# Tuning a minibinder against an Arthrobacter DUF1990 protein

The target was a DUF1990 domain-containing protein from Arthrobacter. Its site combined a helical stretch bearing aromatic side chains and arginines with neighboring, partly hydrophobic loops.

Target sequence: MTYPDAGFTDRPYPQTLEGGWPEGYRLVLRSVRLDVPDPAAAFLRLADGILSWGLHRESGLRVAADTPRAAAGVEMASGVGVGPLRWQAPCRVLWSAEPVLDGGVPVPGQRAGFGYGTLRGHPEAGEEGFYAELTSDGQLFFRVAAYSRPANWFVAAGGPANRWTQEMITRRYFRTARRLAVGGQQPPSGG

The starting binder, 65 residues in three helices: MTEKEKKEWLAVLDFLRSQRGAPLSGEDRKMFDKNLAFLEAMEKVAFSEGFDEDNFDEFLNLYNQ

This is the structural model for those sequences.
Amino acid sequence: MTYPDAGFTDRPYPQTLEGGWPEGYRLVLRSVRLDVPDPAAAFLRLADGILSWGLHRESGLRVAADTPRAAAGVEMASGVGVGPLRWQAPCRVLWSAEPVLDGGVPVPGQRAGFGYGTLRGHPEAGEEGFYAELTSDGQLFFRVAAYSRPANWFVAAGGPANRWTQEMITRRYFRTARRLAVGGQQPPSGG
Amino acid sequence: MTEKEKKEWLAVLDFLRSQRGAPLSGEDRKMFDKNLAFLEAMEKVAFSEGFDEDNFDEFLNLYNQ
Repeated sequence: MTYPDAGFTDRPYPQTLEGGWPEGYRLVLRSVRLDVPDPAAAFLRLADGILSWGLHRESGLRVAADTPRAAAGVEMASGVGVGPLRWQAPCRVLWSAEPVLDGGVPVPGQRAGFGYGTLRGHPEAGEEGFYAELTSDGQLFFRVAAYSRPANWFVAAGGPANRWTQEMITRRYFRTARRLAVGGQQPPSGG
Repeated sequence: MTEKEKKEWLAVLDFLRSQRGAPLSGEDRKMFDKNLAFLEAMEKVAFSEGFDEDNFDEFLNLYNQ
């Protein structure tokens, strides 16, 4: 890892709001409630989209990974490409959570998704986590928690442009998450 | 984008272009070159006529064809 304080995205909500984030990083904490007719079914669709790299790919990122799904220890490269210019920056998945089912139905009070941290060669140093949460009272949320800093002076010098780009991509993650949750197909049977 | 954001983008590009000759090691040289090229490509997206922050992915997909 290119940063010393790994794993801070692997914390339950609302504890992510209580602070304790590493100092010297730009922090992104965003959450939206997804108002859908069947939150449990939508949770499964969203979780599958997140864990299968679908959230990133449908948000316009290219993802090169050794596995079809995120799992702790998986190395991957992701990033925005423009025409023939591709910058896929190396990362490793730090944590993942698959949906937990009881009798084919998702257990309320859980989250599912993954977080990754940056490796050598990445223009940023930090961590980003993406997950669906099905609350104990049956509400569905999509949440992003991230902290990062530039890896060097010339990435830092690109700061305003890089922050703008990160903001546009983050807006895309939330639009994609809503689209994945709504879906056009039933999720596979969980049982 | 606001006019302030556009000016910041152009200032960033002008500065980084002025730094092409910086003495960088092989890996830092590669990263510098990629970073500058990426920002130049993103400028084309961000400054496109009709671009809206709400249709960013549509414009990005157009440029990736």

Binder helix 1 lay along target W153, F154, P160 and W164. Helix 2 reached from target F154 to the loop spanning V80 to W87, while helix 3 met that loop and target R172.

Every structure and outcome here came from computation, with nothing measured in an assay. Each trial modified the baseline, the best design up to that point, and was judged against it.

## Trial 1: Q19K

Q19K was predicted to be neutral and was not kept. Both side chains rested against target W153 from helix 1, suggesting that their shared methylene groups sufficed, whatever the charge at the tip.

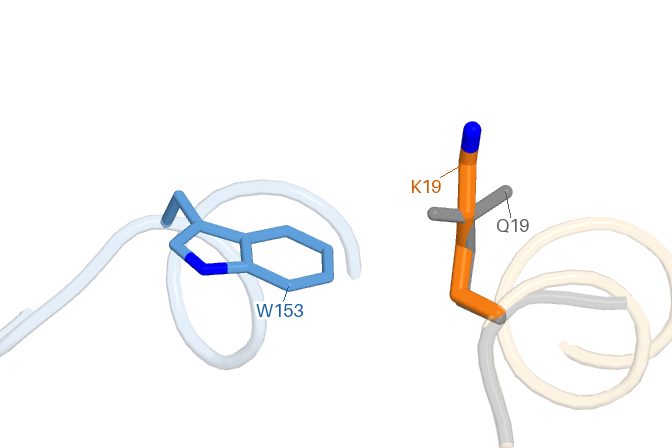
Q19K beside target W153, with the old side chain in gray, the new one in orange and the target in blue. The close-ups each come from a single predicted structure, whose polar contacts are dashed; the text counts only contacts that most of the models share.

## Trial 2: M1W/F51W

The pair M1W/F51W was predicted to be deleterious and was dropped. Both original loop residues touched target W164. The variant could not be placed reliably on the target, so crowding by the tryptophans remained only a guess.

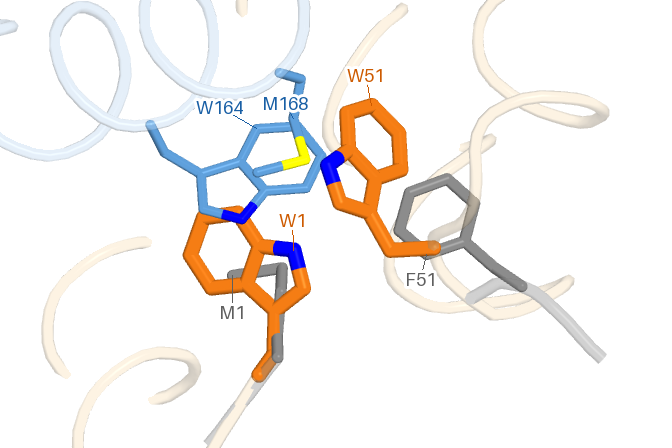
F51W and M1W near target W164 and M168, with the variant laid onto the earlier pose.

## Trial 3: N35Q

N35Q, in helix 2, was predicted to be beneficial and became the baseline. Asparagine had touched target W87. Glutamine, one methylene longer, kept that contact, reached target F154 and hydrogen-bonded to its backbone. Binder D28 also gained contact with F154, although helix 3 lost some contact with the target loop. Reaching F154 plausibly explained the gain.

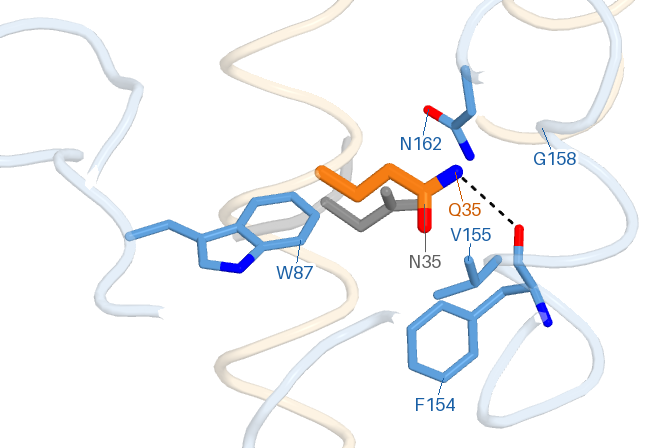
N35Q among target W87, F154, V155, G158 and N162.

## Trial 4: M31Q

M31Q was predicted to be deleterious, so methionine stayed. From helix 2, it had nestled against target G121, P123 and F154. Glutamine retained F154 and hydrogen-bonded to target N152, but left G121 and P123, while binder L24 lost F154. The polar bond apparently did not repay the lost nonpolar packing.

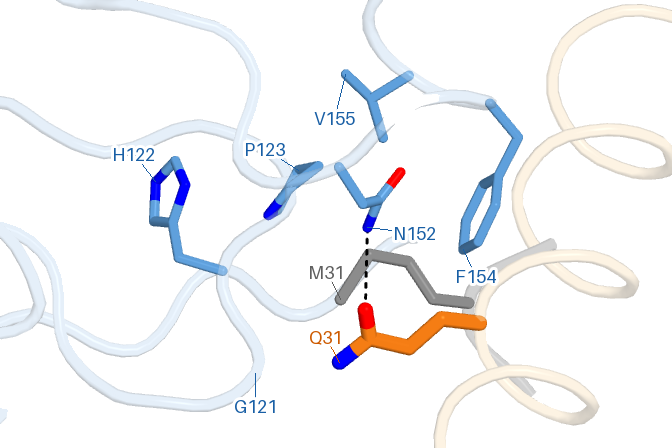
M31Q with target G121, P123, N152 and F154.

## Trial 5: F32Y

Adding a hydroxyl through F32Y was predicted to be deleterious, and the baseline stood. Either ring on helix 2 met target F154. Binder M31 gained target H122 and binder Y63 lost target V82, but these shifts offered no clear explanation.

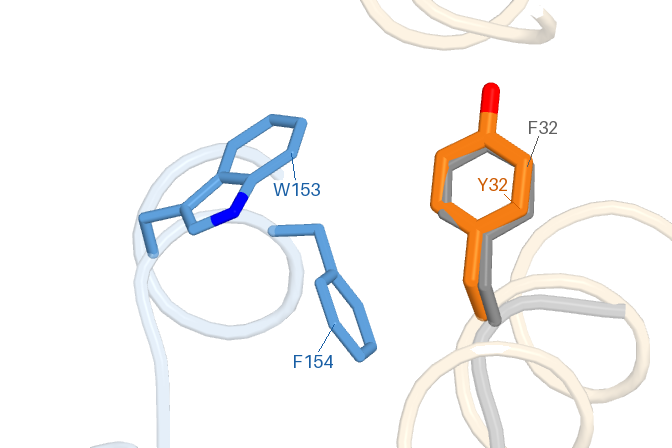
F32Y beside target W153 and F154.

## Trial 6: M1H/E5I/E53D/D54E

Together, M1H/E5I/E53D/D54E were predicted to be strongly deleterious and were discarded. Near the binder's N-terminus, H1 lost target W164 while I5 kept it. In the loop before helix 3, E53 had touched target M168 and paired with target R171; the shorter D53 paired with target R175 instead. Binder E54 lost aspartate's marginal contact with R175, and binder Q35 lost its hydrogen bond to target F154. No single substitution could be blamed.

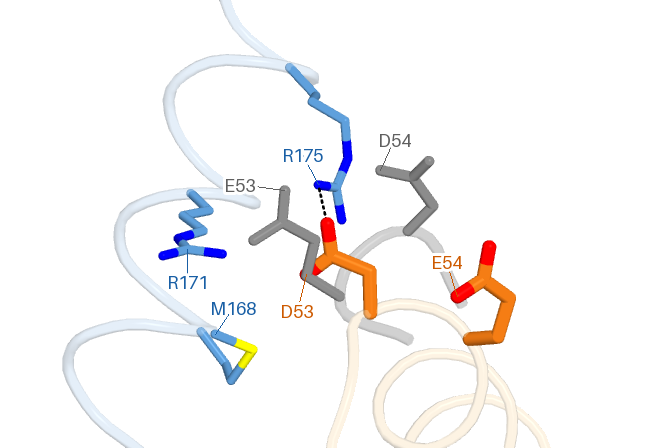
E53D and D54E with target M168, R171 and R175.

## Trial 7: V12L/N64S

V12L/N64S was predicted to be strongly deleterious and was rejected. On helix 1, V12 had fitted against target G158 and P160, while N64 on helix 3 hydrogen-bonded to the backbone of target G83. The variant had no dependable binding pose, leaving the cause unresolved.

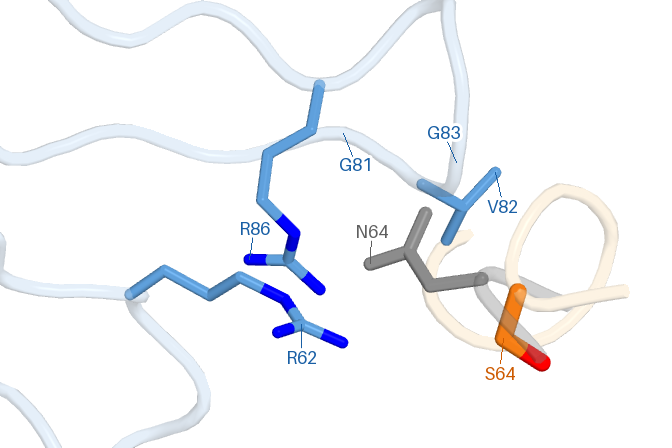
N64S near target R62, G81, V82, G83 and R86.

## Trial 8: W9I/E53W/F56V/D57N

The set W9I/E53W/F56V/D57N was predicted to be deleterious, leaving the baseline unchanged. Binder I9 preserved contact with target A161 and W164, whereas V56 on helix 3 traded target W164 and M168 for R172. Binder W53 lay against W164 and M168, but removing the acids at 53 and 57 eliminated salt bridges to target R171 and R172. Lost charge pairing or the smaller side chains at 9 and 56 may have contributed.

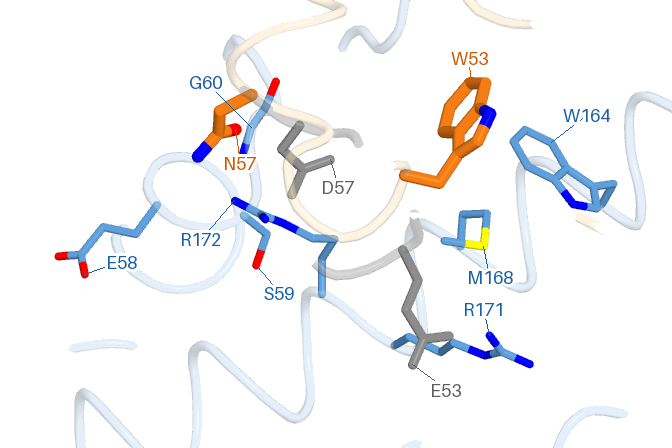
D57N and E53W with target G60, W164, M168, R171 and R172.

## Trial 9: V12A/Q35H/N61K/N64S

V12A/Q35H/N61K/N64S was predicted to be neutral and was not adopted. The smaller binder A12 only grazed target G158 and P160. Binder H35 lost the backbone hydrogen bond but still touched target W87 and F154, adding V155. On helix 3, K61 gained target V82, and S64 exchanged a bond to target G83 for contact with L85. Gains and losses may have cancelled.

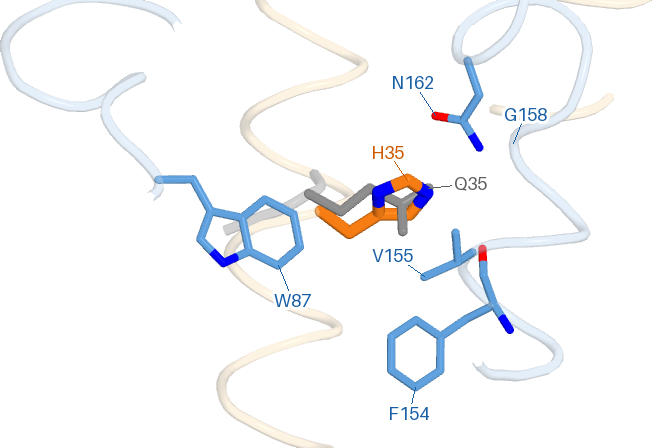
Q35H among target W87, F154 and V155.

## Trial 10: K34Q/A41G/F56W/D57E

The combination K34Q/A41G/F56W/D57E was predicted to be beneficial, and all four substitutions entered the baseline. On helix 2, Q34 and G41 had lighter contact with target W87 and V82 than their predecessors. On helix 3, W56 reached target V80, I169 and R172, where phenylalanine had met W164 and M168, and binder E57 preserved the R172 salt bridge. The larger indole may have filled this region better, though its contribution was not isolated.

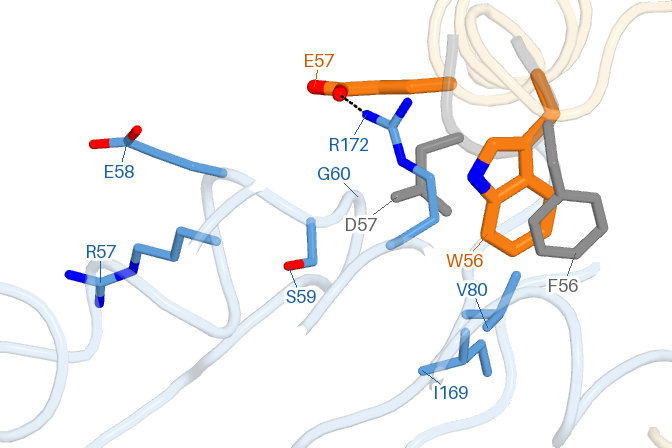
F56W and D57E with target G60, V80, I169 and R172.

## Trial 11: F32W/E53Q/W56Y/N64Q

F32W/E53Q/W56Y/N64Q was predicted to be strongly deleterious and was set aside. Binder W32 still met target F154, but uncharged Q53 lost the salt bridge to target R171. Binder Y56 kept target I169 while exchanging V80 and R172 for W164 and M168, and binder Q64 lost a hydrogen bond to target V82. The penalty could have reflected several weakened anchors.

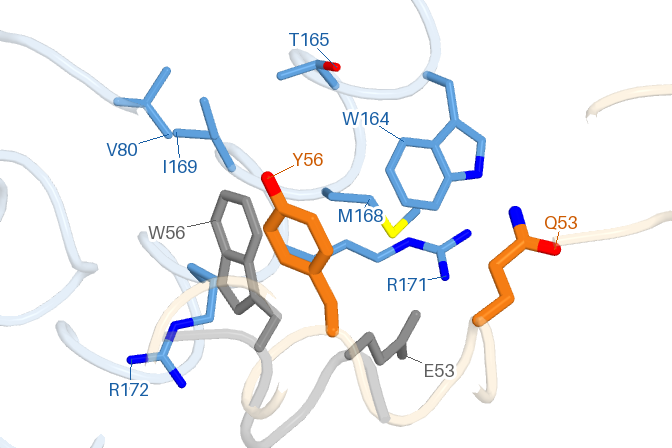
W56Y and E53Q among target V80, W164, M168, I169, R171 and R172.

## Trial 12: G50D

The loop substitution G50D was predicted to be neutral, and glycine remained. Neither residue made lasting contact with the target, which probably explained why the added charge mattered little.

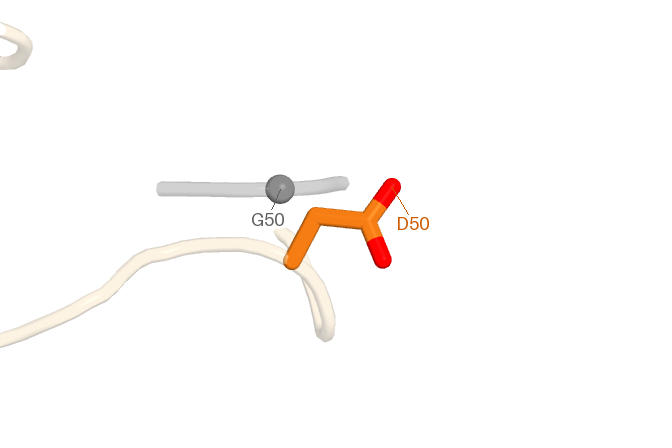
G50D, with no target residue close enough to draw.

## Trial 13: D14E/L39Y/G41A/Y63L

D14E/L39Y/G41A/Y63L was predicted to be strongly deleterious and went no further. Binder position 14 stayed off the interface, and A41 only brushed target V82. Binder Y39 kept target A161 and added hydrogen bonds to G158 and N162, while binder L63 shifted a backbone bond from target G83 to V82. Elsewhere, binder V12, A46 and W56 lost target P160, W164 and V80, respectively. The new bonds may have come at the expense of existing packing.

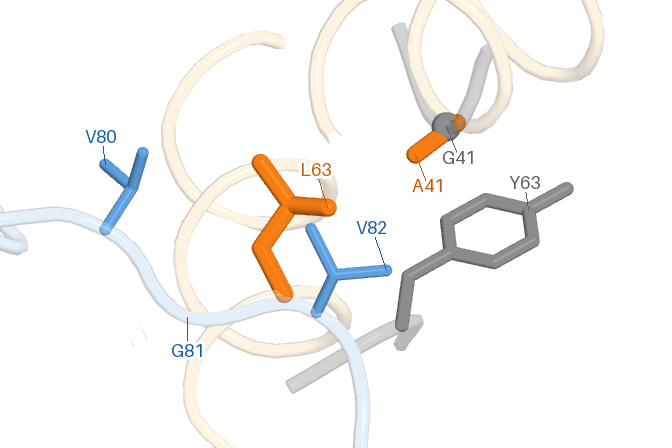
Y63L and G41A near target V80, G81 and V82, with the old binder laid onto the new pose.

## Trial 14: E27F/G41I/L60V/Y63H

As a group, E27F/G41I/L60V/Y63H was predicted to be strongly deleterious, so none was retained. On helix 2, F27 lay against target R120 and G121 but could not replace glutamate's salt bridge to R120, and I41 only skimmed target L85. On helix 3, V60 lost a faint contact with target G81, H63 lost the backbone bond to target G83, and E57 lost its pairing with target R172. Losing polar anchors on both helices was a plausible cause.

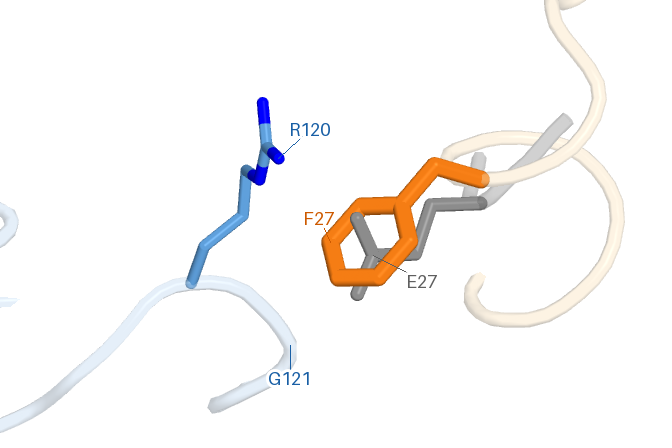
E27F beside target R120 and G121.

## Trial 15: Q34E

Q34E was predicted to be neutral and was not carried forward. Both residues made only glancing contact with target W87 from helix 2, consistent with a tolerant edge position. Binder Q35 lost packing against target F154, and binder W56 against target V80, without evident cost.

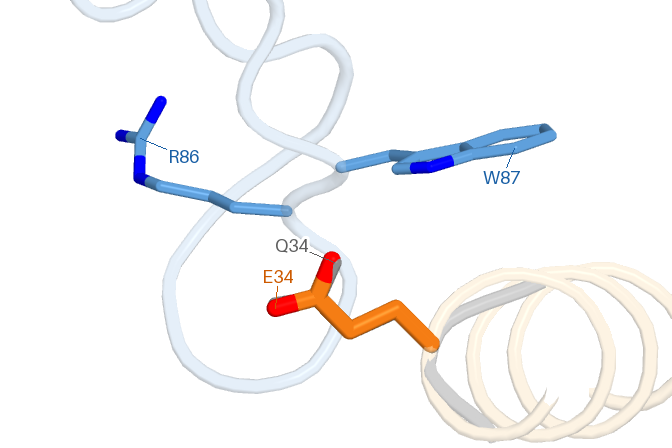
Q34E beside target R86 and W87.

## Trial 16: F15W

Enlarging a helix 1 ring with F15W was predicted to be strongly deleterious, so phenylalanine stayed. Both rings contacted target W153 and A157, and binder L24 even gained W153. The contacts did not explain the penalty, though the bulkier indole may have fitted less comfortably.

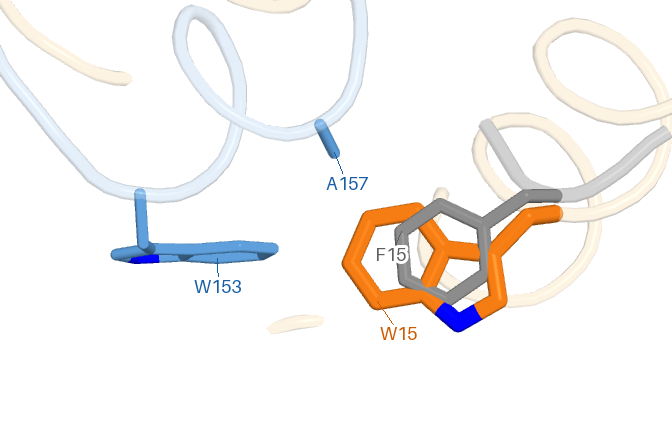
F15W against target W153 and A157.

## Trial 17: A37S

A37S, on helix 2, was predicted to be neutral, and the baseline held. Serine loosened alanine's contact with target L85, while binder M31 gained target H122. The small L85 contact seemed dispensable.

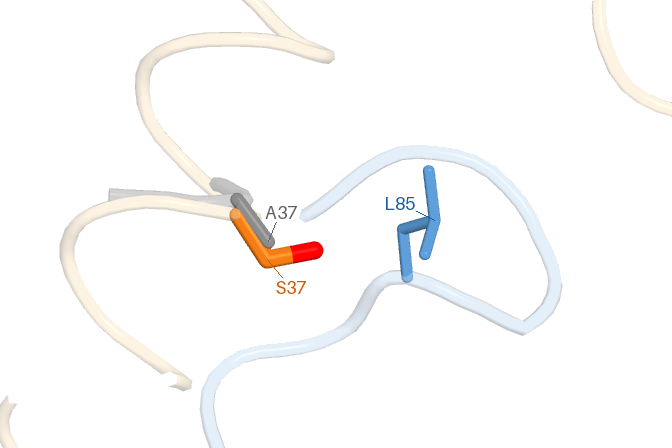
A37S beside target L85.

## Trial 18: Q35I/E57L

Q35I/E57L was predicted to be beneficial and became the baseline. On helix 2, I35 kept its packing against target F154 while giving up the hydrogen bond and target W87. On helix 3, L57 replaced a salt bridge with packing against target G60, V80 and R172, whose long side chain also offers nonpolar surface. Binder L16 gained target F154, and binder W56 traded target V80 for W164. Hydrophobic fit apparently outweighed the lost polar bonds, although neither substitution was tested alone.

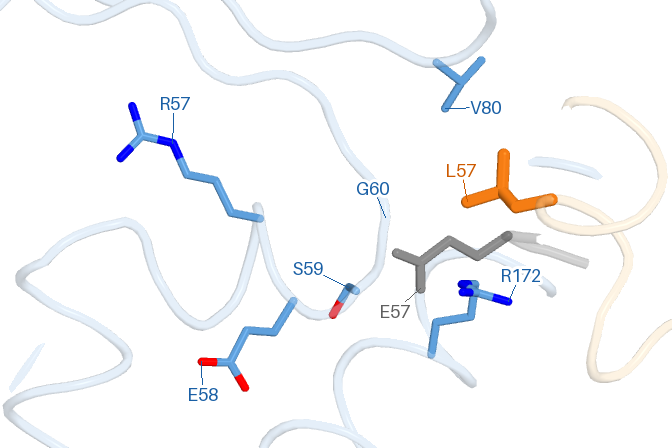
E57L with target S59, G60, V80 and R172.

## The resulting design

The best design carried K34Q/N35I/A41G/F56W/D57L, a set predicted to be strongly beneficial relative to the start.

Its sequence: MTEKEKKEWLAVLDFLRSQRGAPLSGEDRKMFDQILAFLEGMEKVAFSEGFDEDNWLEFLNLYNQ

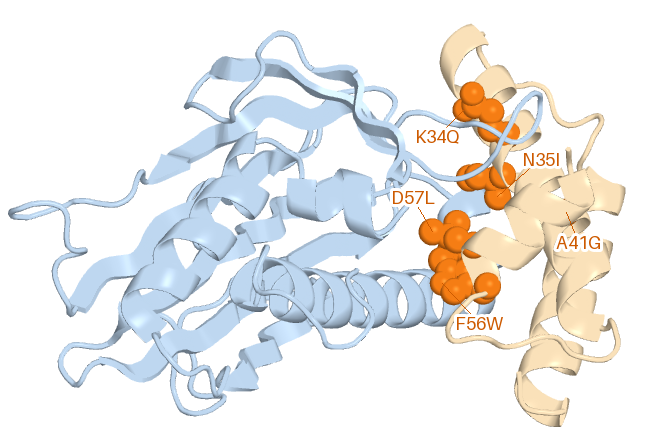
The final complex, with the target in pale blue, the binder in pale orange and side chains differing from the start as orange spheres.

## What this target wanted

The predictions favored nonpolar coverage of two regions. Around target W153 and F154, that meant phenylalanines at binder positions 15 and 32, methionine at 31, and a side chain at 35 able to reach F154. Across target V80 and W164 to R172, the best design used aromatics at binder positions 9, 38 and 51, tryptophan at 56 and leucine at 57, although the last two arrived in grouped substitutions.

Glutamates at binder positions 27 and 53, paired with target R120 and R171, also appeared worth preserving: every set that replaced either was predicted to be deleterious. Binder positions 19, 34, 37 and 50 tolerated the polar substitutions tried. The clearest things to avoid, according to the predictions, were larger rings at 15 or 32 and a polar amide at 31, even one that added a hydrogen bond.